Q: What are the two sequences?

A: The target is a YopT-type cysteine protease domain-containing protein from the Pseudomonas syringae group, possibly just one domain of it: TQPLKPPGIARMAQTVASDVAQAGRKHLLSLRFGNLQGHGIACSCEGDQFKLFDPHLGELHSSRSAAPQMLKALIDYYESLNYDVACVNEFRVS

The starting binder is a nanobody: DVQLVESGGGLVQAGGSLRLSCAASGFTVIDYNMYWGRQAPGKGREWVSGIWRGVDIEAYASSVKGRFTISRDNAKNTLYLQMNNLKPEDTALYYCVKSSTGTGKAIFHWSPDDYWGQGTQVTVSS

Predicted starting complex, target first:
């Protein structure tokens, strides 16, 4: 049998966005790398404005509909630095 | 023929506001990642804010978050930076930057091939 491939970055970004880019919600995200290191990110959604704070990249703003693209860009960035993103853990704060 | 013409700089007191404009020609601003950078006297160039091609995804350096707002007017092919609550440390020559690439990978900072305008001076007095 062929081995299963892991979900792609685009699917991971879409799944996370569907959970966190909902009006009135605030989350902490933990990007878990293959080397077991984590990277903490804060995000919030107020109306149609999704905001994300990454201590290394600063603050990102988008509409709710663009949140998957923003999250994919973020994951792609860390992948380009050879941080293999294995999963994203979500912790709803409000 | 790519051209970026910044304007709107000037002398302002601390706590004041300015709106910078970058009139673009030779390309369509929505098709490229666009950035604002600045260079204070005796310092290197600092990335300030960016807006992604094709979508309204905005990014802000920690030093300016909550005070600066990037936007674009696609009908006028113009990029803006609204700067509020200005501080003396915001004094710098401000540049509009057009990305050379914007496909495939996330781009959060400029690259060596990006096109820079001539800049507009912002001076914030205490």
């Amino acid at each position: 049998t062929q081995p299963l491939k892991p979900p792609g970055i685009a699917r991971m970004a879409q799944t996370v966005a569907s959970d966190v880019a909902q009006a009135g919600r605030k989350h902490l995200l933990s990007l878990r790398f293959g080397n077991l290191q984590g990277h903490g990110i804060a995000c919030s959604c107020e109306g149609d404005q999704f905001k994300l704070f990454d201590p290394h990249l600063g603050e990102l703003h988008s509409s709710r509909s663009a949140a998957p693209q923003m999250l994919k860009a973020l994951i792609d960035y860390y992948e380009s630095l050879n941080y293999d993103v294995a999963c994203v853990n979500e912790f709803r704060v409000s | 023929d790519v051209q970026l013409v910044e304007s709107g700089g000037g002398l302002v007191q601390a706590g004041g506001s300015l709106r910078l404009s970058c009139a673009a020609s030779g390309f369509t601003v929505i098709d490229y990642n666009m950035y604002w950078g600045r260079q204070a006297p005796g310092k290197g160039r600092e990335w300030v804010s960016g807006i992604w091609r094709g979508v309204d995804i905005e990014a802000y350096a920690s030093s300016v978050k909550g005070r600066f707002t990037i936007s674009r007017d696609n009908a006028k092919n113009t990029l803006y930076l609204q700067m509020n609550n200005l501080k003396p440390e915001d004094t710098a020559l401000y540049y509009c930057v057009k990305s050379s690439t914007g496909t495939g990978k996330a781009i959060f900072h400029w690259s060596p091939d990006d096109y820079w305008g001539q800049g507009t001076q912002v001076t914030v007095s205490s």

Q: Where do they meet?

A: The target presents strand residues Phe53 and Leu57 through Ser62, beside a helical face of Ala66, Gln69, Met70, Ala73, Leu74 and Tyr77. The nanobody approaches with its CDR2 and CDR3 loops and some framework. Numbering runs sequentially along each chain, not by an antibody scheme. All structures and outcomes here are computed, and none is confirmed by experiment. Each round is compared with the working design, the best so far.

Q: The binder's Ala59, in CDR2, rests against the target's Leu60. Does A59P leave predicted binding intact?

A: No, it impairs it, and the variant has no reliable placement. The binder residues on either side form backbone hydrogen bonds with the target's strand, and proline probably distorts that pairing.

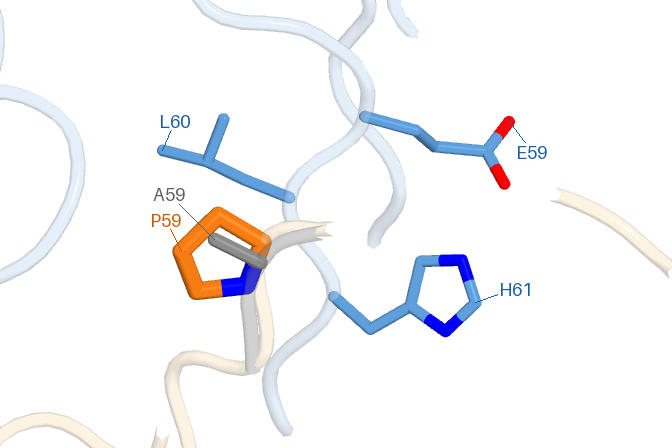
A59P on the earlier pose near the target's Glu59, Leu60 and His61, with the old side chain gray, the new one orange and target residues blue. Throughout, dashed lines are the polar contacts of just the one model drawn; a bond that most other predictions lack is treated as absent in the text.

Q: In CDR3, Ala106 touches the target's Tyr77. Is A106M a predicted upgrade or downgrade?

A: Neither; a sideways move. Methionine finds no lasting partner, and the binder's Phe108 loses touch with the target's Leu74. The extra length seems to offer nothing, so alanine stays.

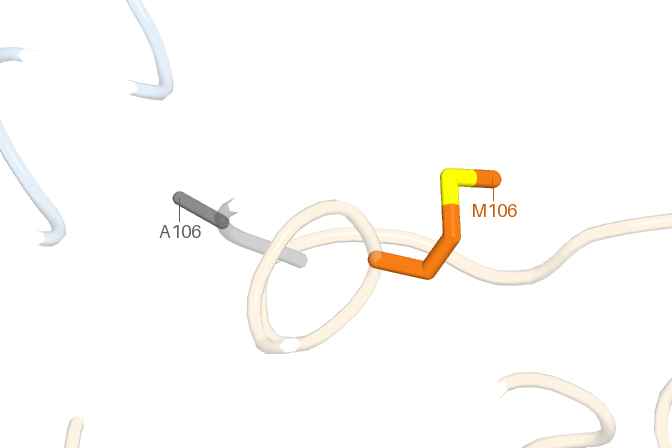
A106M, with the old binder laid onto the new pose and no target residue close enough to draw.

Q: The binder's Phe108, also in CDR3, nestles among the target's Leu57, Leu60, Leu74 and Tyr77. Would F108N disrupt binding?

A: Yes, predicted binding is disrupted, and no dependable pose emerges. A small polar amide is presumably a poor substitute for an aromatic ring on such a greasy patch.

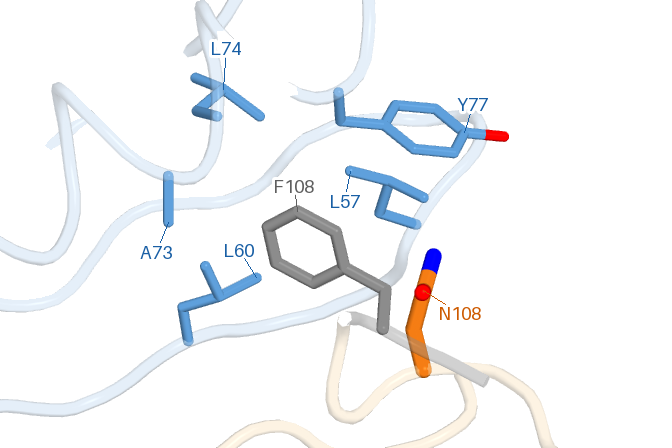
F108N on the earlier pose, with the target's Leu57, Leu60, Ala73, Leu74 and Tyr77.

Q: Asp56 in CDR2 only grazes the target's His61, Ser62 and Ser63. Does D56N improve complementarity?

A: No, predicted binding is about unchanged, though the variant's placement is uncertain. Asparagine keeps the shape and drops the charge, hinting that the charge matters little. The swap is not kept.

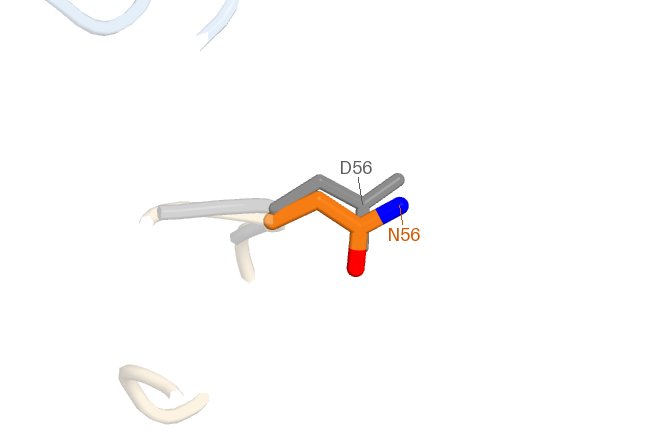
D56N, with no target residue near enough to show.

Q: Back to the binder's Ala106, against the target's Tyr77. Does the A106P variant lose affinity?

A: No, predicted affinity is preserved. Proline leans on the target's Ala73 instead, while the binder's Phe108 slips off Leu74. The loop apparently accepts a rigid residue here without profiting, and the working design stands.

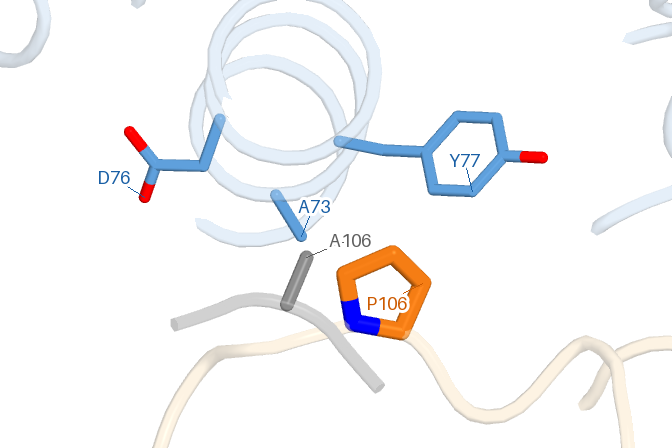
A106P beside the target's Ala73, Asp76 and Tyr77.

Q: Does D56G, removing the binder side chain that brushes the target's His61 to Ser63, leave binding intact?

A: Yes, essentially untouched in the prediction. Glycine makes no consistent contact, so the aspartate's light touch appears dispensable. With nothing gained, Asp56 remains.

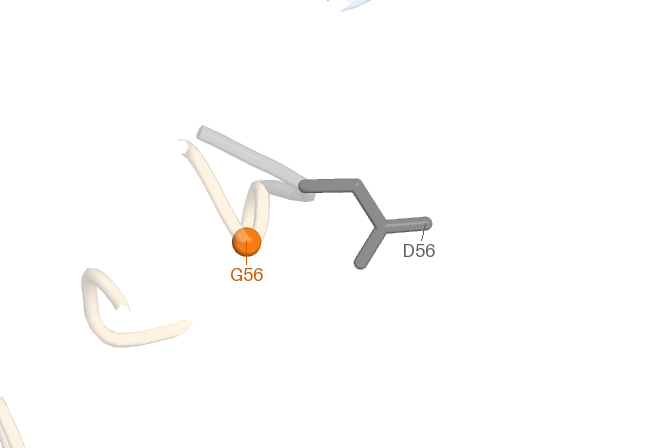
D56G, with no target residue within drawing range.

Q: Ile57 in CDR2 sits against the target's Ser62, Ala66, Gln69 and Met70. Is I57R an upgrade or a downgrade?

A: A predicted downgrade, with no trustworthy pose. Isoleucine occupies a partly hydrophobic nook between strand and helix, where a long, charged side chain is probably hard to accommodate.

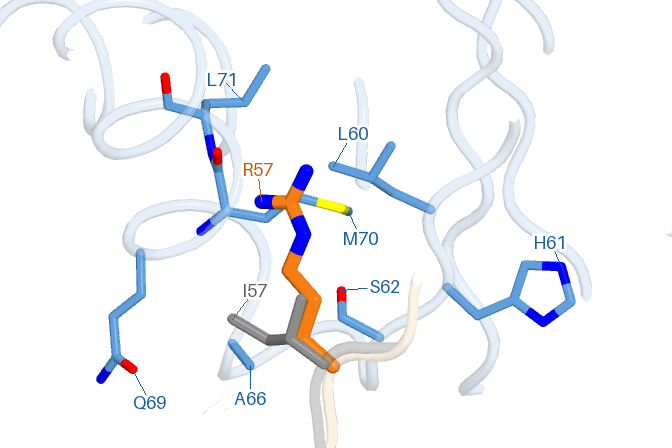
I57R on the earlier pose, among target residues including Ser62, Ala66, Gln69 and Met70.

Q: Would I57H, putting a ring into that same nook, disrupt binding?

A: Yes, binding is predicted to suffer, and again the placement is unclear. Histidine is flat and polar, and likely cannot match isoleucine's fit against the target's Ala66 and Met70.

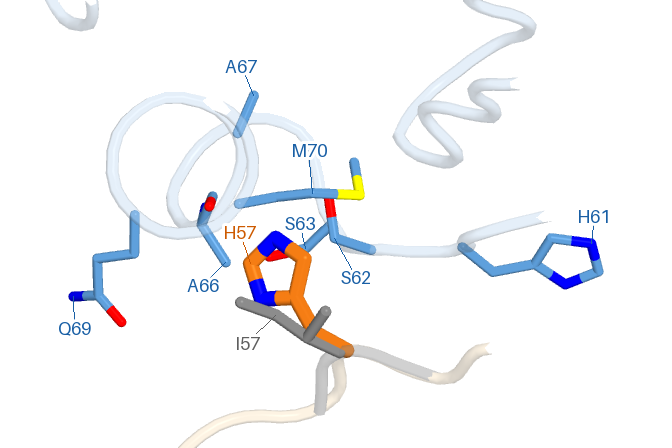
I57H on the earlier pose, with nearby target residues including Ser62, Ala66, Gln69 and Met70.

Q: Does I57S, a much smaller residue in that spot, improve complementarity?

A: No, predicted binding worsens, without a settled pose. Excess bulk cannot be the trouble with serine, which suggests that the nook needs filling with nonpolar surface. Ile57 stays.

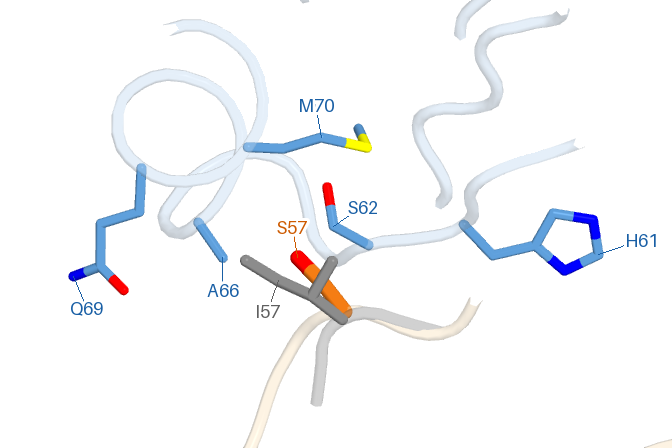
I57S on the earlier pose, with the target's His61, Ser62, Ala66, Gln69 and Met70.

Q: The binder's Phe108 covers the target's leucine patch and Tyr77. Does the F108W variant lose affinity?

A: No, predicted affinity is roughly preserved, although the pose is too uncertain to assign contacts. Set beside asparagine, this suggests that a large hydrophobic ring is what counts. Phenylalanine is retained.

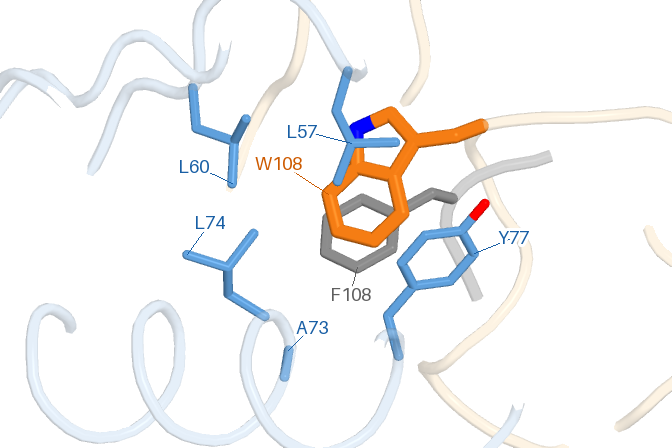
F108W with the target's Leu57, Leu60, Ala73, Leu74 and Tyr77.

Q: Gly104 in CDR3 has no regular contact with the target. Does G104K leave binding intact?

A: Yes, and it is predicted to improve it. The lysine reaches the target's Asp76 and lies against it. Opposite charges plausibly help, though no salt bridge is evident. G104K joins the working design.

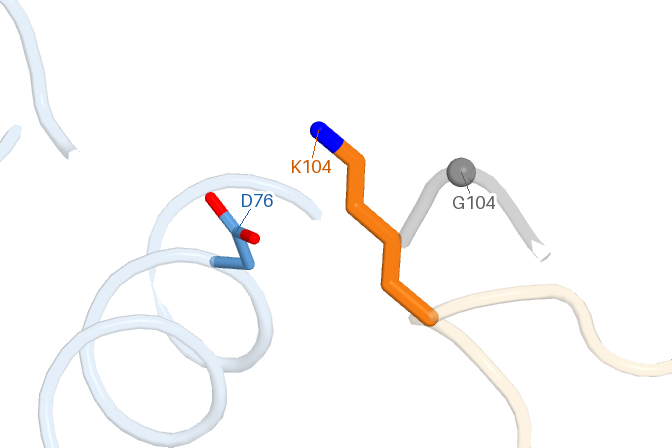
G104K and the target's Asp76, with the old binder laid onto the new pose.

Q: Glu58 in CDR2 makes a backbone-to-backbone hydrogen bond with the target's His61. Is E58R an upgrade or a downgrade?

A: A predicted upgrade, and it is carried forward. Arginine makes the same backbone bond, so the contacts do not explain the gain. One possibility is that a positive side chain suits a strand carrying the target's Glu59 better than a negative one does.

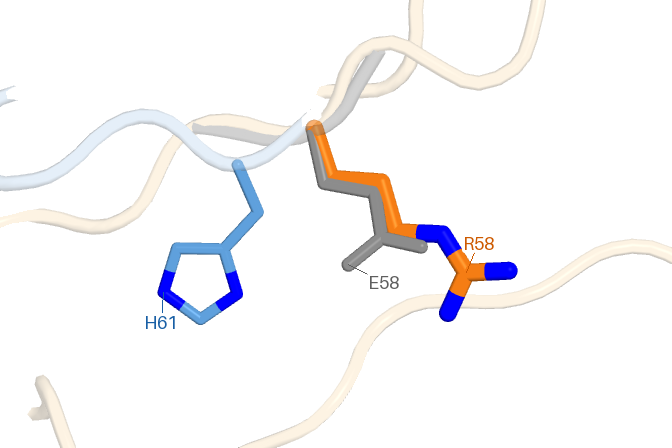
E58R next to the target's His61.

Q: In this working design, the binder's Ile57 contacts the target's Ala66, Gln69 and Met70. Would I57V disrupt binding?

A: Yes, modelled binding weakens. Valine keeps Met70 and touches Ser62, but loses Ala66 and Gln69. It is just one carbon smaller, so reach toward the helix seems to matter along with hydrophobicity.

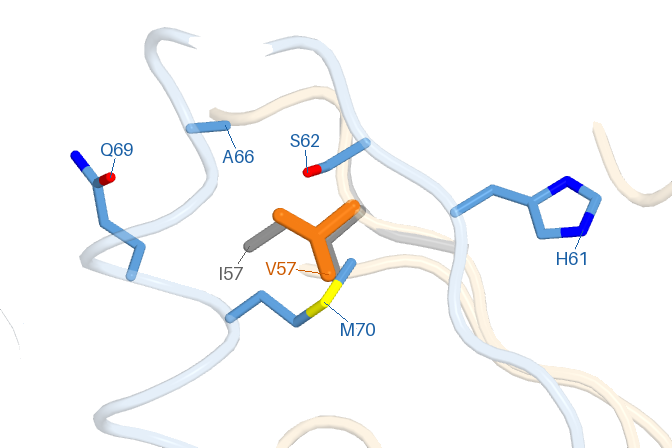
I57V with the target's His61, Ser62, Ala66, Gln69 and Met70.

Q: Does I57T, another branched replacement for that helix-facing isoleucine, improve complementarity?

A: No, predicted binding worsens sharply, and no credible pose is found. Threonine is about valine's size with a hydroxyl in place of a methyl, so it probably adds a polarity penalty to the short reach. Isoleucine holds its place.

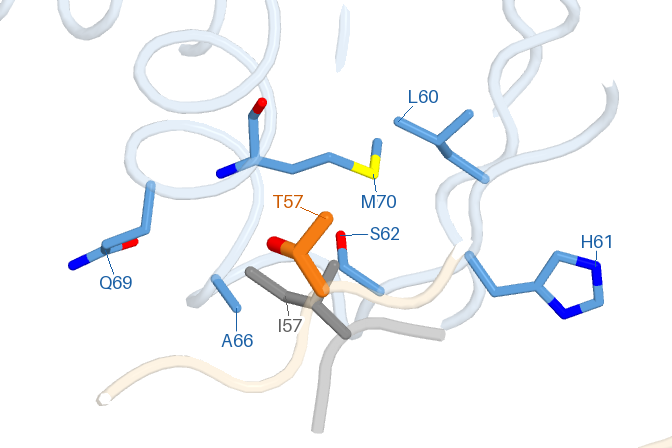
I57T amid target residues including Ser62, Ala66, Gln69 and Met70.

Q: His109 in CDR3 makes no persistent contact with the target. Does the H109R variant lose affinity?

A: No, it gains predicted affinity and becomes the working design. Arginine lightly brushes the target's His56, Leu57 and Tyr77. Such faint contacts explain little, but its length may bring a hydrogen-bond donor to the rim of the hydrophobic patch.

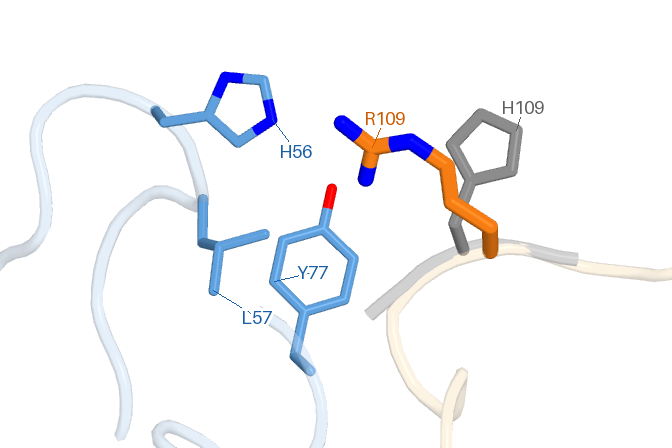
H109R near the target's His56, Leu57 and Tyr77.

Q: Trp52 in CDR2 presses on the target's Ala73. Does W52M leave binding intact?

A: Yes, and the prediction improves, so the swap is kept. Methionine only skims Ala73, so added contact at this position is not the explanation. Perhaps a slimmer, flexible side chain lets neighbouring binder residues settle against the helix.

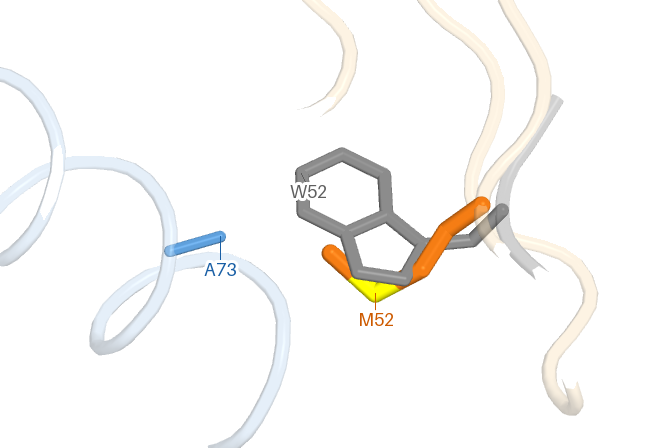
W52M facing the target's Ala73.

Q: The binder's Arg58 holds the backbone bond to the target's His61. Is R58I an upgrade or a downgrade?

A: A predicted downgrade, so arginine stays. The backbone bond survives, but the binder's Val55 loses its contact with the target's Gln69. Glutamate, arginine and isoleucine all make that bond, so arginine's advantage presumably lies in its side chain, perhaps its charge.

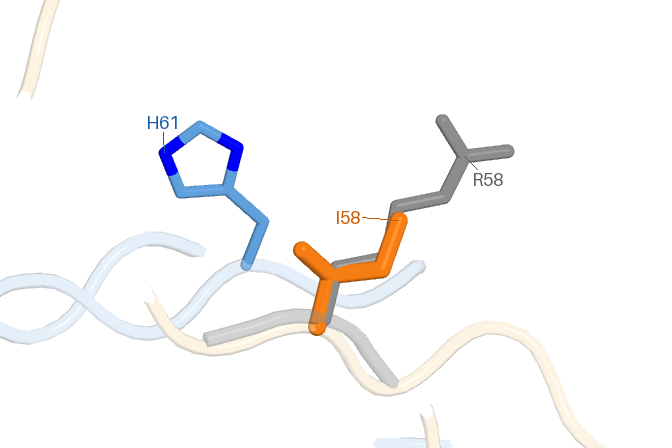
R58I alongside the target's His61.

Q: The binder's Ala106 still touches the target's Tyr77. Would A106F disrupt binding?

A: No, predicted binding looks undisturbed. The ring spreads over the target's Ala73, Asp76, Tyr77 and Ser80, and the binder's Lys105 now meets Asp76, while its Val55 leaves Gln69. The gains and loss may cancel, or this position may simply matter little. Alanine is retained.

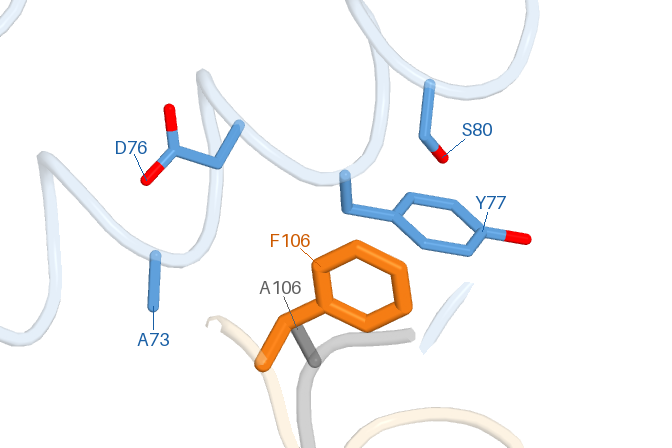
A106F with the target's Ala73, Asp76, Tyr77 and Ser80.

Q: The binder's Asp56 now just brushes the target's His61 and Ser62. Does D56V improve complementarity?

A: No, predicted binding becomes far worse, and the swap is dropped. Valine grazes the same residues plus Ser63, and the binder's Val55 comes off Gln69, which seems too little to explain the fall. Asparagine and glycine were tolerated, albeit in the starting design. Like aspartate, both readily adopt turn conformations that branched valine resists, so the cause may be the shape of CDR2.

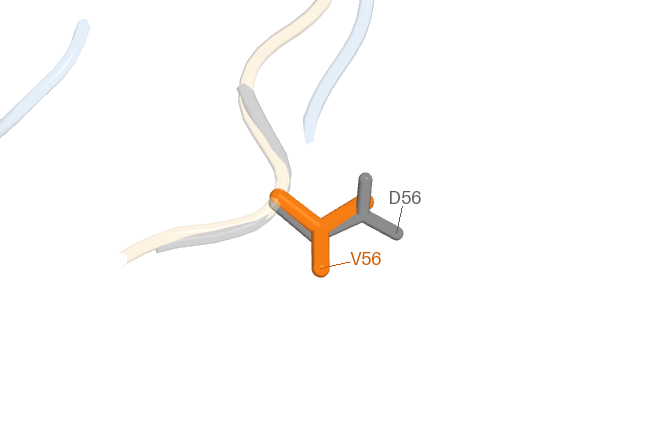
D56V, with no target residue close enough to appear.

Q: Which design comes out best overall?

A: The one carrying W52M, E58R, G104K and H109R: DVQLVESGGGLVQAGGSLRLSCAASGFTVIDYNMYWGRQAPGKGREWVSGIMRGVDIRAYASSVKGRFTISRDNAKNTLYLQMNNLKPEDTALYYCVKSSTGTKKAIFRWSPDDYWGQGTQVTVSS

It is predicted to bind far better than the start, with moderate confidence in the interface. In its model, Arg109 hydrogen-bonds to the target's Tyr77, and framework Lys65 forms a salt bridge with the target's Glu59. The contact between Lys104 and the target's Asp76 is no longer evident, so that explanation remains tentative.

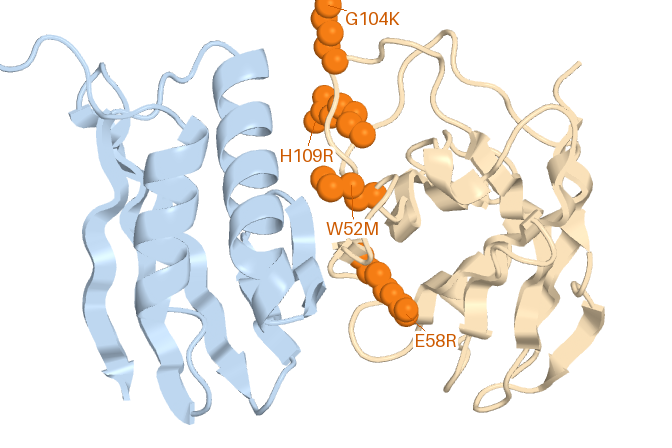
The whole final complex, with the target pale blue, the binder pale orange and the side chains that differ from the start as orange spheres.

Q: What does this target want from a binder?

A: The predictions favor two hydrophobic anchors and a paired backbone. Binder position 57 wants isoleucine against the target's Ala66, Gln69 and Met70, and position 108 wants a large aromatic ring over the target's Leu57, Leu60 and Tyr77. The binder's Arg58 and framework Tyr60 pair through their backbones with the target's His61 and Glu59, while the binder's Ala59 rests on Leu60.

Around that core, they favor positive side chains at binder positions 58, 104 and 109, and methionine over tryptophan at 52. Position 106 accepts varied side chains, but extra contact there brings no predicted gain. They argue against proline at 59, shorter, polar or charged residues at 57, a small polar residue at 108, and valine at 56, where aspartate, asparagine and glycine all appear acceptable.